Interviewer: The target is an NTP pyrophosphohydrolase MazG-like domain-containing protein: MDLKELQEFVDKWIKTIGETDWTRWNYFSRLVEEVGEVGEVLSIKEGHKKHKKPEDFDLEVELGDILFVTSALANKLGYDLNKCFEKVKKKLDSEFGELS

The starting binder is a nanobody: QVQLQESGGGSVQPGGSLTLSCAASGYRKSRRAMGWFRQAPGKENEGVAAISISTGSTTYADSVKGRFTISRDNAKDTVYLRMNSLKPEDTAIYYCASSRFFGSKFGGYPYWGQGTQVTVSS

Computed backbone of the complex, before any changes:
């Protein structure tokens, strides 16, 4: 699955469960929440925080949820994630040369 | 997979009070929002109240504002609907539902309980 396919899947999925009144600010707030949940899962899995049901936590799922919400936000803003990352890649390449 | 089980339904006189409970289990991300819906005989399903499990933010249908209170107990994975000043028009089957998303409208709730009857006799 590439980034275009990811954005299309996320758009279809959200429309399938019914459109919400979520604005770009709601998706931004959800992204912040998902980042915090990655931190929580890391703490639980590494034994820094106890939880009754540690088996309910999956870091791969949490990272996937960040991709989901980032894609939803990009869709709401009308941005192409490939173009977004290409801008960053150009900056990185200018610092140390192309990595390919 | 989410499982939702309602309890606390019953019959009360107009002006009375009743508290519904919904015990939840299963995939936590699909129950980040929980809410109550109701369906009276011959009427369409309508949202009543919803709460965000992580933030505690709530939303209410206009018809129940000031009379109903939704709350959560995250330690017990349970949400409650305290219903005060009950009216005959509140008579319905009340359903607990859950969703990945919390918002100001009651759309997008894919998981539902079996329902509990609330009857307000005139």
């Amino acid at each position: 699955m590439d980034l275009k396919e990811l954005q299309e899947f996320v758009d279809k999925w959200i429309k399938t469960i019914g459109e919400t009144d979520w604005t770009r600010w709601n998706y931004f707030s959800r992204l912040v929440e998902e980042v915090g949940e990655v931190g929580e899962v890391l703490s639980i899995k590494e034994g820094h925080k106890k939880h009754k049901k540690p088996e309910d936590f999956d870091l791969e799922v949490e990272l996937g949820d960040i991709l989901f919400v980032t894609s939803a936000l990009a869709n709401k803003l009308g941005y192409d994630l490939n173009k977004c990352f290409e801008k960053v890649k150009k900056k990185l390449d200018s610092e140390f040369g192309e990595l390919s | 997979q989410v499982q939702l089980q309602e309890s606390g339904g019953g019959s009360v006189q107009p002006g009375g009070s009743l508290t519904l409970s919904c015990a939840a289990s299963g995939y936590r991300k699909s129950r980040r929002a929980m809410g109550w819906f109701r369906q009276a005989p011959g009427k369409e399903n309508e949202g009543v109240a919803a709460i965000s499990i992580s933030t505690g933010s709530t939303t209410y249908a206009d018809s129940v504002k000031g009379r109903f209170t939704i709350s959560r107990d995250n330690a017990k994975d349970t949400v409650y609907l305290r219903m005060n000043s009950l009216k005959p028009e509140d008579t319905a089957i009340y359903y607990c539902a859950s969703s990945r998303f919390f918002g100001s409208k009651f759309g997008g709730y894919p998981y539902w309980g079996q329902g509990t009857q609330v009857t307000v006799s005139s």

What does the site look like?

Designer: It is mostly helical. The target offers acidic residues, including E33, E34, E37, E62 and D65, the basic R30, hydrophobic W13, I17 and F68, and a loop bearing E19, T20 and W22. Numbering runs sequentially along each chain, without an antibody scheme. All structures and outcomes here are computed, not measured, and real binding may differ.

Interviewer: What do the binder mutations Y27I, R28N and R32F do in the first trial?

Designer: They are predicted to diminish binding. They remove two positive charges from CDR1, which may matter near an acidic site, but neither this variant nor the start is placed reliably on the target.

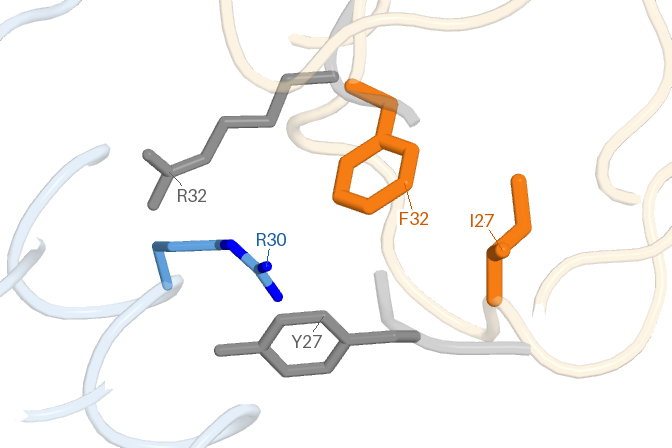
Binder R32F and Y27I near target R30, with the old binder overlaid on the new pose, old side chains gray, new ones orange and target residues blue. In every panel, a dashed line is a polar contact in that particular model; the description keeps to bonds found in a majority of the models.

Interviewer: What about S54F, F102T and G103S?

Designer: That design scores below the start. CDR2 gains an aromatic ring while CDR3 loses one, but the placement is too uncertain to explain the result.

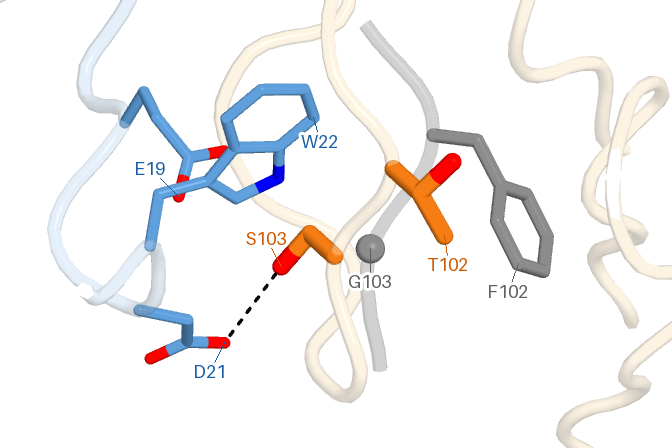
Binder F102T and G103S with target E19, D21 and W22.

Interviewer: And S57I alone?

Designer: Predicted binding stays about level. A branched hydrophobic side chain in CDR2 leaves the placement unresolved, and the mutation is not kept.

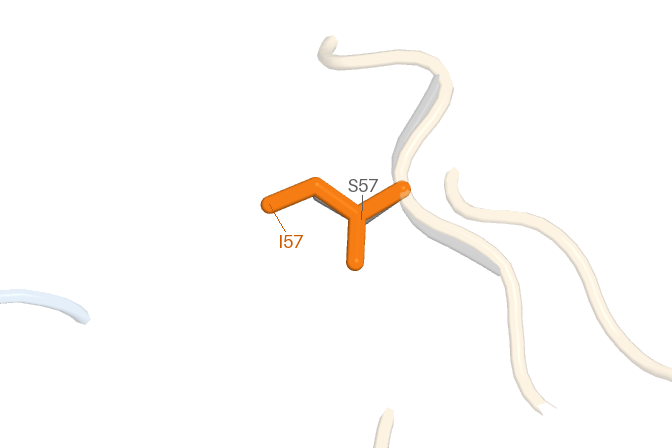
Binder S57I, old binder overlaid on the new pose, with no target residue close enough to draw.

Interviewer: How do F101M and K105Y fare?

Designer: They score about the same as the start, which stays. CDR3 trades a ring for a flexible chain and a charge for a ring, with no dependable contacts to interpret.

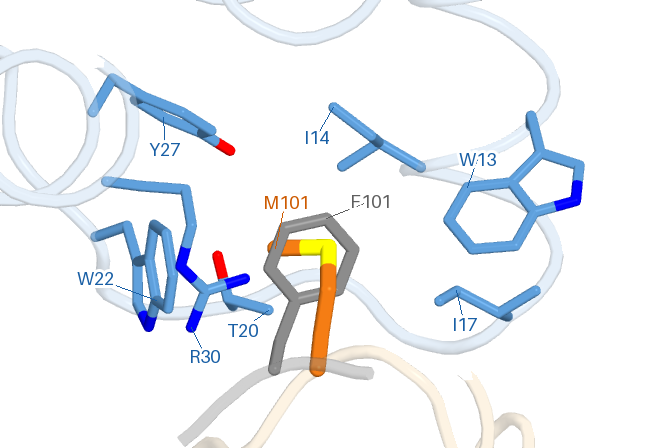
Binder F101M with target residues including W13, I17, W22 and Y27.

Interviewer: What happens with R100N and F102A?

Designer: Expected affinity hardly changes, so neither is kept. Shortening these CDR3 side chains removes a charge and a ring without settling where the binder sits.

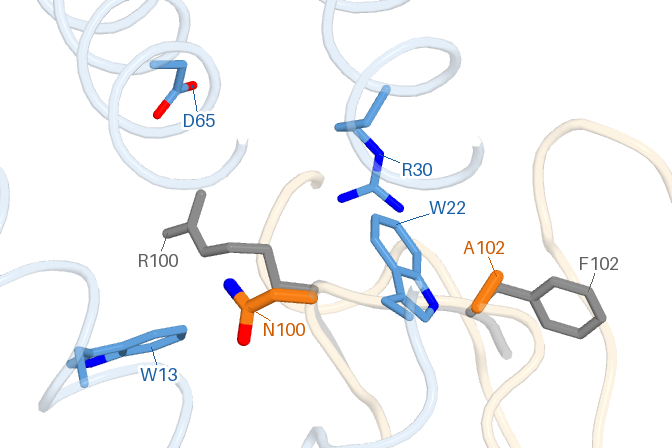
Binder R100N and F102A with target W13, W22, R30 and D65.

Interviewer: And R28N with F102S?

Designer: The pair is predicted to bind worse than the start. Small polar residues replace a CDR1 charge and a CDR3 ring, and either could be responsible.

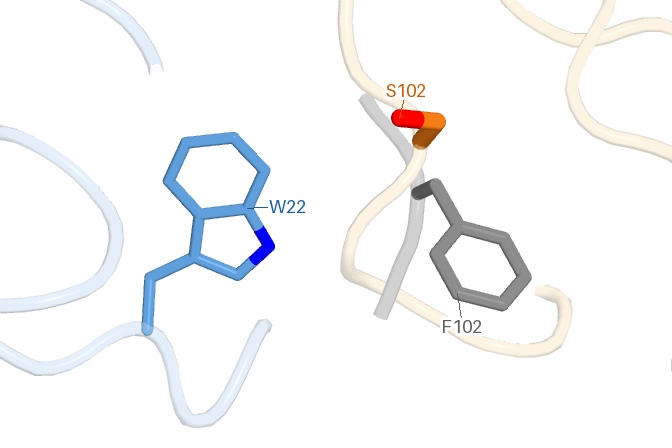
Binder F102S with target W22.

Interviewer: What about K29R and F102Y?

Designer: The modelled interaction gets weaker. Both are conservative, preserving a charge in CDR1 and a ring in CDR3, and the uncertain structure offers no explanation.

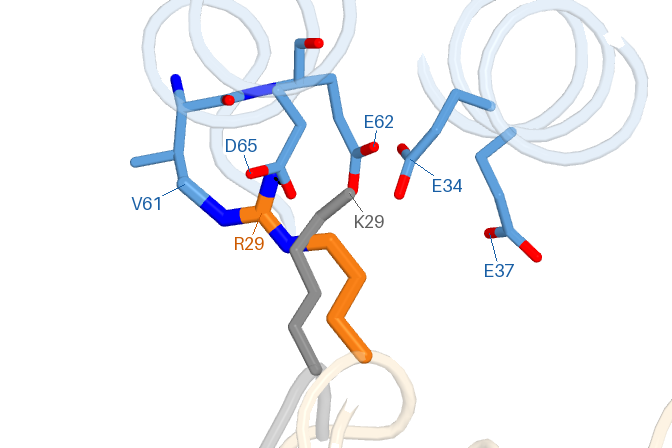
Binder K29R with target E34, E37, V61, E62 and D65.

Interviewer: What does S104M do?

Designer: It scores roughly level with the start and is set aside. With this longer, less polar CDR3 side chain, the binding position remains doubtful.

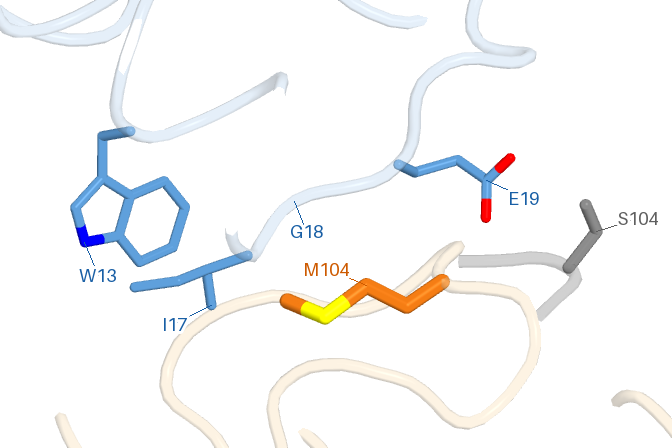
Binder S104M, old binder overlaid on the new pose, with target W13, I17, G18 and E19.

Interviewer: How about R32L, F101V and G107I?

Designer: Together they are expected to reduce affinity. Aliphatic residues replace a charge in CDR1 and a ring and a flexible glycine in CDR3, again without trustworthy contacts. The start remains the best design so far.

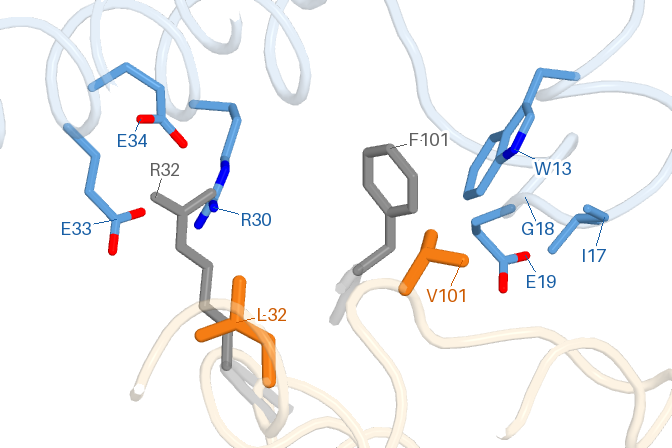
Binder F101V and R32L with target residues including W13, I17, R30 and E33.

Interviewer: And R32K with G103S?

Designer: This pair is predicted to bind better and becomes the best design so far. The binder now has a credible placement. Its K32 in CDR1 lies against target R30 and E33 and forms salt bridges with E33 and E37, while its S103 in CDR3 grazes target E19 and D21. Lysine plausibly suits that acidic helix, though the trial cannot separate the two mutations.

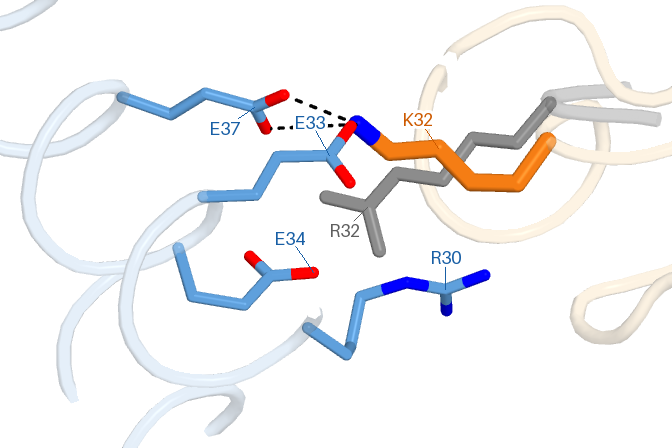
Binder R32K with target R30, E33, E34 and E37.

Interviewer: From there, what does G108A do?

Designer: It is predicted to boost binding and is carried forward. This CDR3 position already makes a backbone-to-backbone hydrogen bond with target I17. Alanine preserves it and adds packing against I17, which probably explains the gain. It may also stiffen the loop.

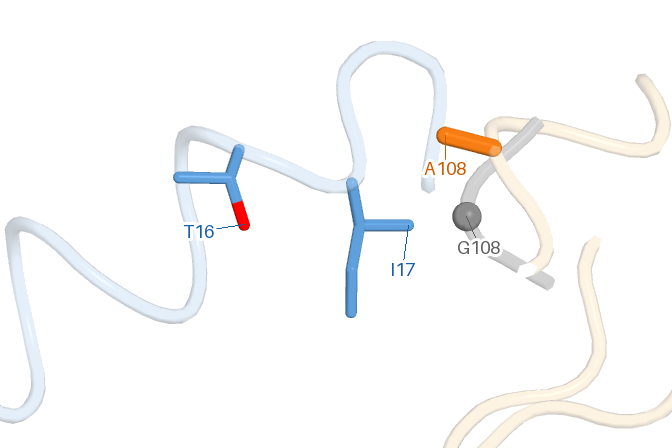
Binder G108A with target T16 and I17.

Interviewer: What about F101T, S104E and A108K?

Designer: They score far below the best design so far, and the placement becomes unreliable. Previously, binder F101 nestled among target W13, I14, I17, W22, Y27, R30 and F68, binder S104 hydrogen-bonded to target D21, and binder A108 rested on target I17. Threonine probably cannot fill the ring's space, glutamate may repel D21, and lysine may crowd I17, but their shares are unknown.

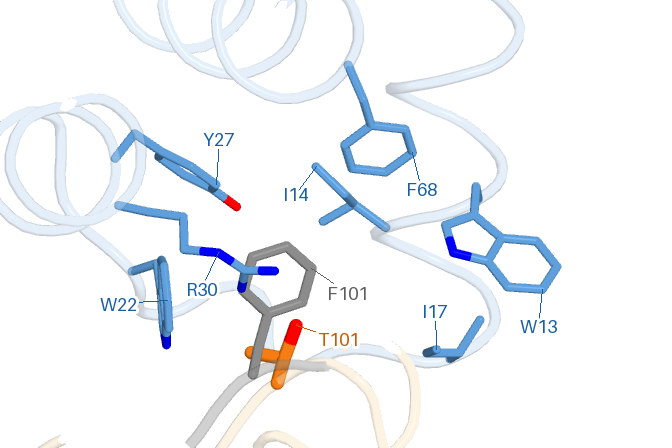
Binder F101T with target residues including W13, W22, Y27 and F68.

Interviewer: How do S54R and F102P fare?

Designer: The modelled interaction gets weaker, so both are dropped. In CDR2, R54 replaces a hydrogen bond to target E33 with packing and a salt bridge. In CDR3, P102 keeps a backbone hydrogen bond to target W22 and adds packing there. Binder K29 gains a salt bridge with target D65, but binder R100 comes close to target R30. That repulsion might outweigh the additions.

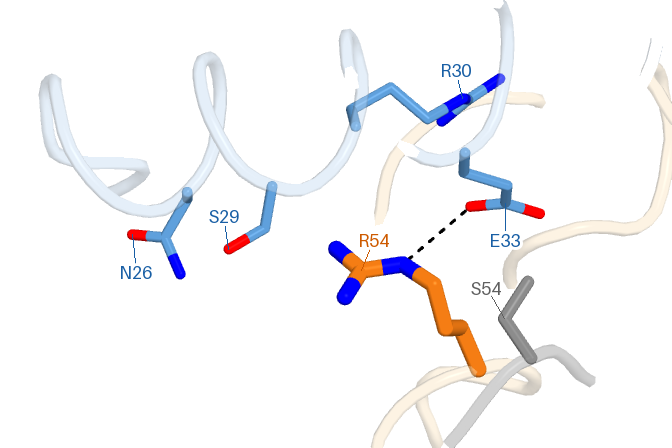
Binder S54R with target N26, S29, R30 and E33.

Interviewer: And K29S with F101L?

Designer: That variant is predicted to bind far worse and is discarded. Binder K29 had salt bridges with target E34, E37 and E62, whereas serine only brushes E62 and D65. Leucine retains only target W22 from the cluster around binder F101. The binder also shifts, and its R100 loses contact with target F68. Both the charge and the ring look important, though neither is isolated.

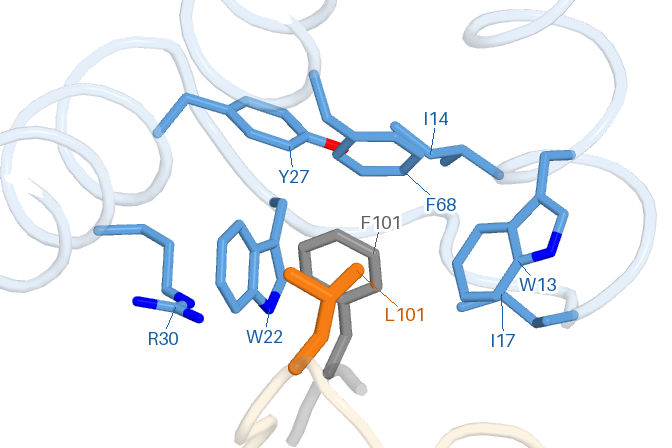
Binder F101L with target residues including W13, I17, W22 and F68.

Interviewer: What comes of S52E, S57I and S99G?

Designer: They are expected to enhance affinity, and all three are kept. None of the serines touched the target consistently. Now E52 in CDR2 lightly meets target W22 and R30, while binder I57 and, in CDR3, G99 still lack stable contacts. Attraction to R30 may help, but these contacts explain little.

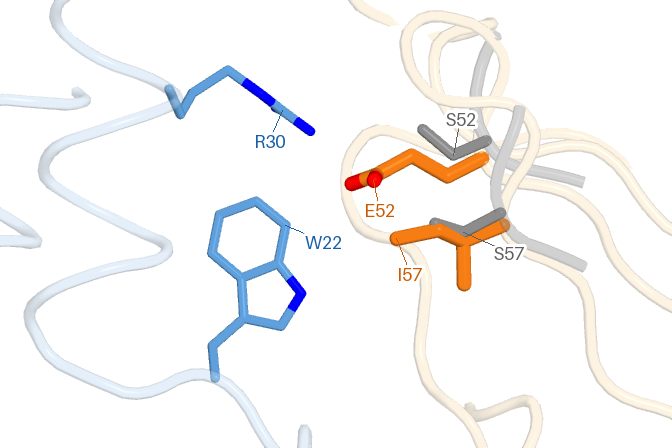
Binder S52E and S57I with target W22 and R30.

Interviewer: What about F102P, S104L and G107I, all in CDR3?

Designer: This design scores above the best design so far and replaces it. Binder P102 packs against target W22 in place of a backbone hydrogen bond, L104 gives up the bond to target D21, and I107 leans on target T16 where glycine only skimmed I17. Elsewhere, binder E52 settles against target W22, and binder K29 gains a salt bridge with target D65 as binder Y27 loses its hydrogen bond there. New packing may compensate for the lost bonds.

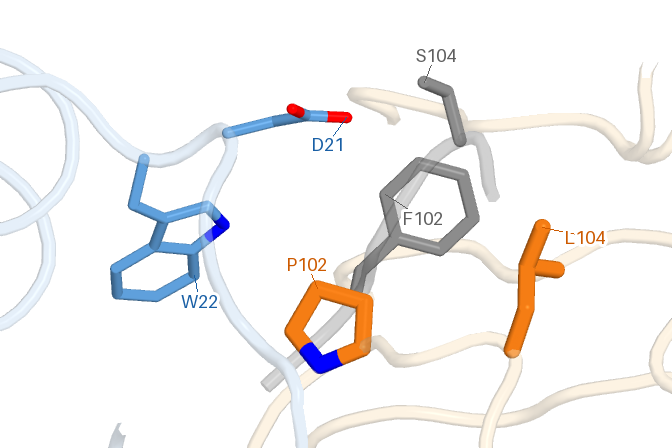
Binder F102P and S104L with target D21 and W22.

Interviewer: And K32R with P102T?

Designer: They are predicted to diminish binding and are not kept. Binder R32 retains salt bridges with target E33, E34 and E37 but brings its charge near target R30. Binder T102 exchanges packing on target W22 for a hydrogen bond, and binder R28 loses its salt bridge with target E62. Repulsion or the lost contacts could be responsible.

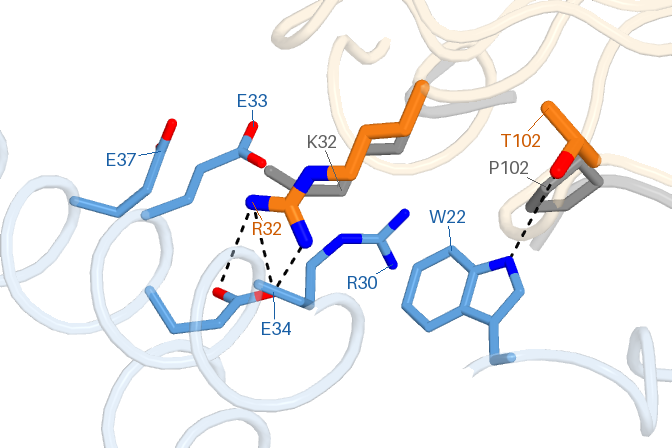
Binder K32R and P102T with target W22, R30, E33, E34 and E37.

Interviewer: How do S54R and I107S fare?

Designer: The modelled interaction gets stronger, and both are kept. Binder R54 lies against target E33, replacing serine's hydrogen bond. Binder S107 gives up packing on target T16 but hydrogen-bonds to target E19 and the I17 backbone. Binder F101 and P102 also gain contacts with target T20. A small hydroxyl seems to suit those polar groups. S54R appeared earlier in a losing pair, so its own contribution is unclear.

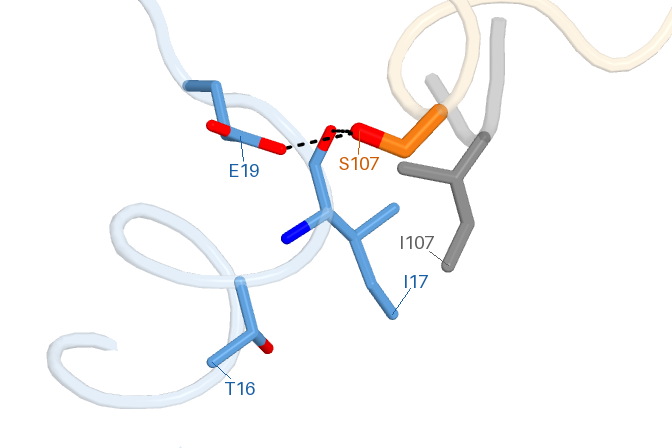
Binder I107S with target T16, I17 and E19.

Interviewer: Which design is best overall?

Designer: The one from that trial, which scores far above the start and has a confidently predicted interface. It carries R32K, S52E, S54R, S57I, S99G, F102P, G103S, S104L, G107S and G108A.

Its sequence is: QVQLQESGGGSVQPGGSLTLSCAASGYRKSRKAMGWFRQAPGKENEGVAAIEIRTGITTYADSVKGRFTISRDNAKDTVYLRMNSLKPEDTAIYYCASGRFPSLKFSAYPYWGQGTQVTVSS

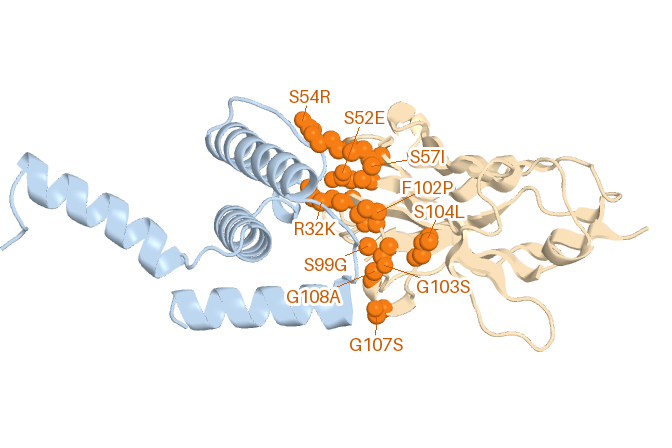
The final complex, with the target pale blue, the binder pale orange and side chains that differ from the start as orange spheres.

Interviewer: So what does this target want from a binder?

Designer: The predictions favor a positive CDR1, with R28, K29 and K32 sharing salt bridges across target E33, E34, E37, E62 and D65. In CDR2, they favor a design with E52 paired to target R30 and R54 resting on target E33.

In CDR3, they favor a large hydrophobic side chain at 101, against target W13, W22 and F68, and proline at 102 on W22, depending on the accompanying mutations. Small residues complete the fit, with binder S103, S107 and A108 hydrogen-bonding to target E19 or I17.

They disfavor designs that strip charge from CDR1, put threonine, valine or leucine at binder position 101, or push arginine toward target R30. Most of that evidence comes from combined mutations, and only G108A shows a predicted gain on its own.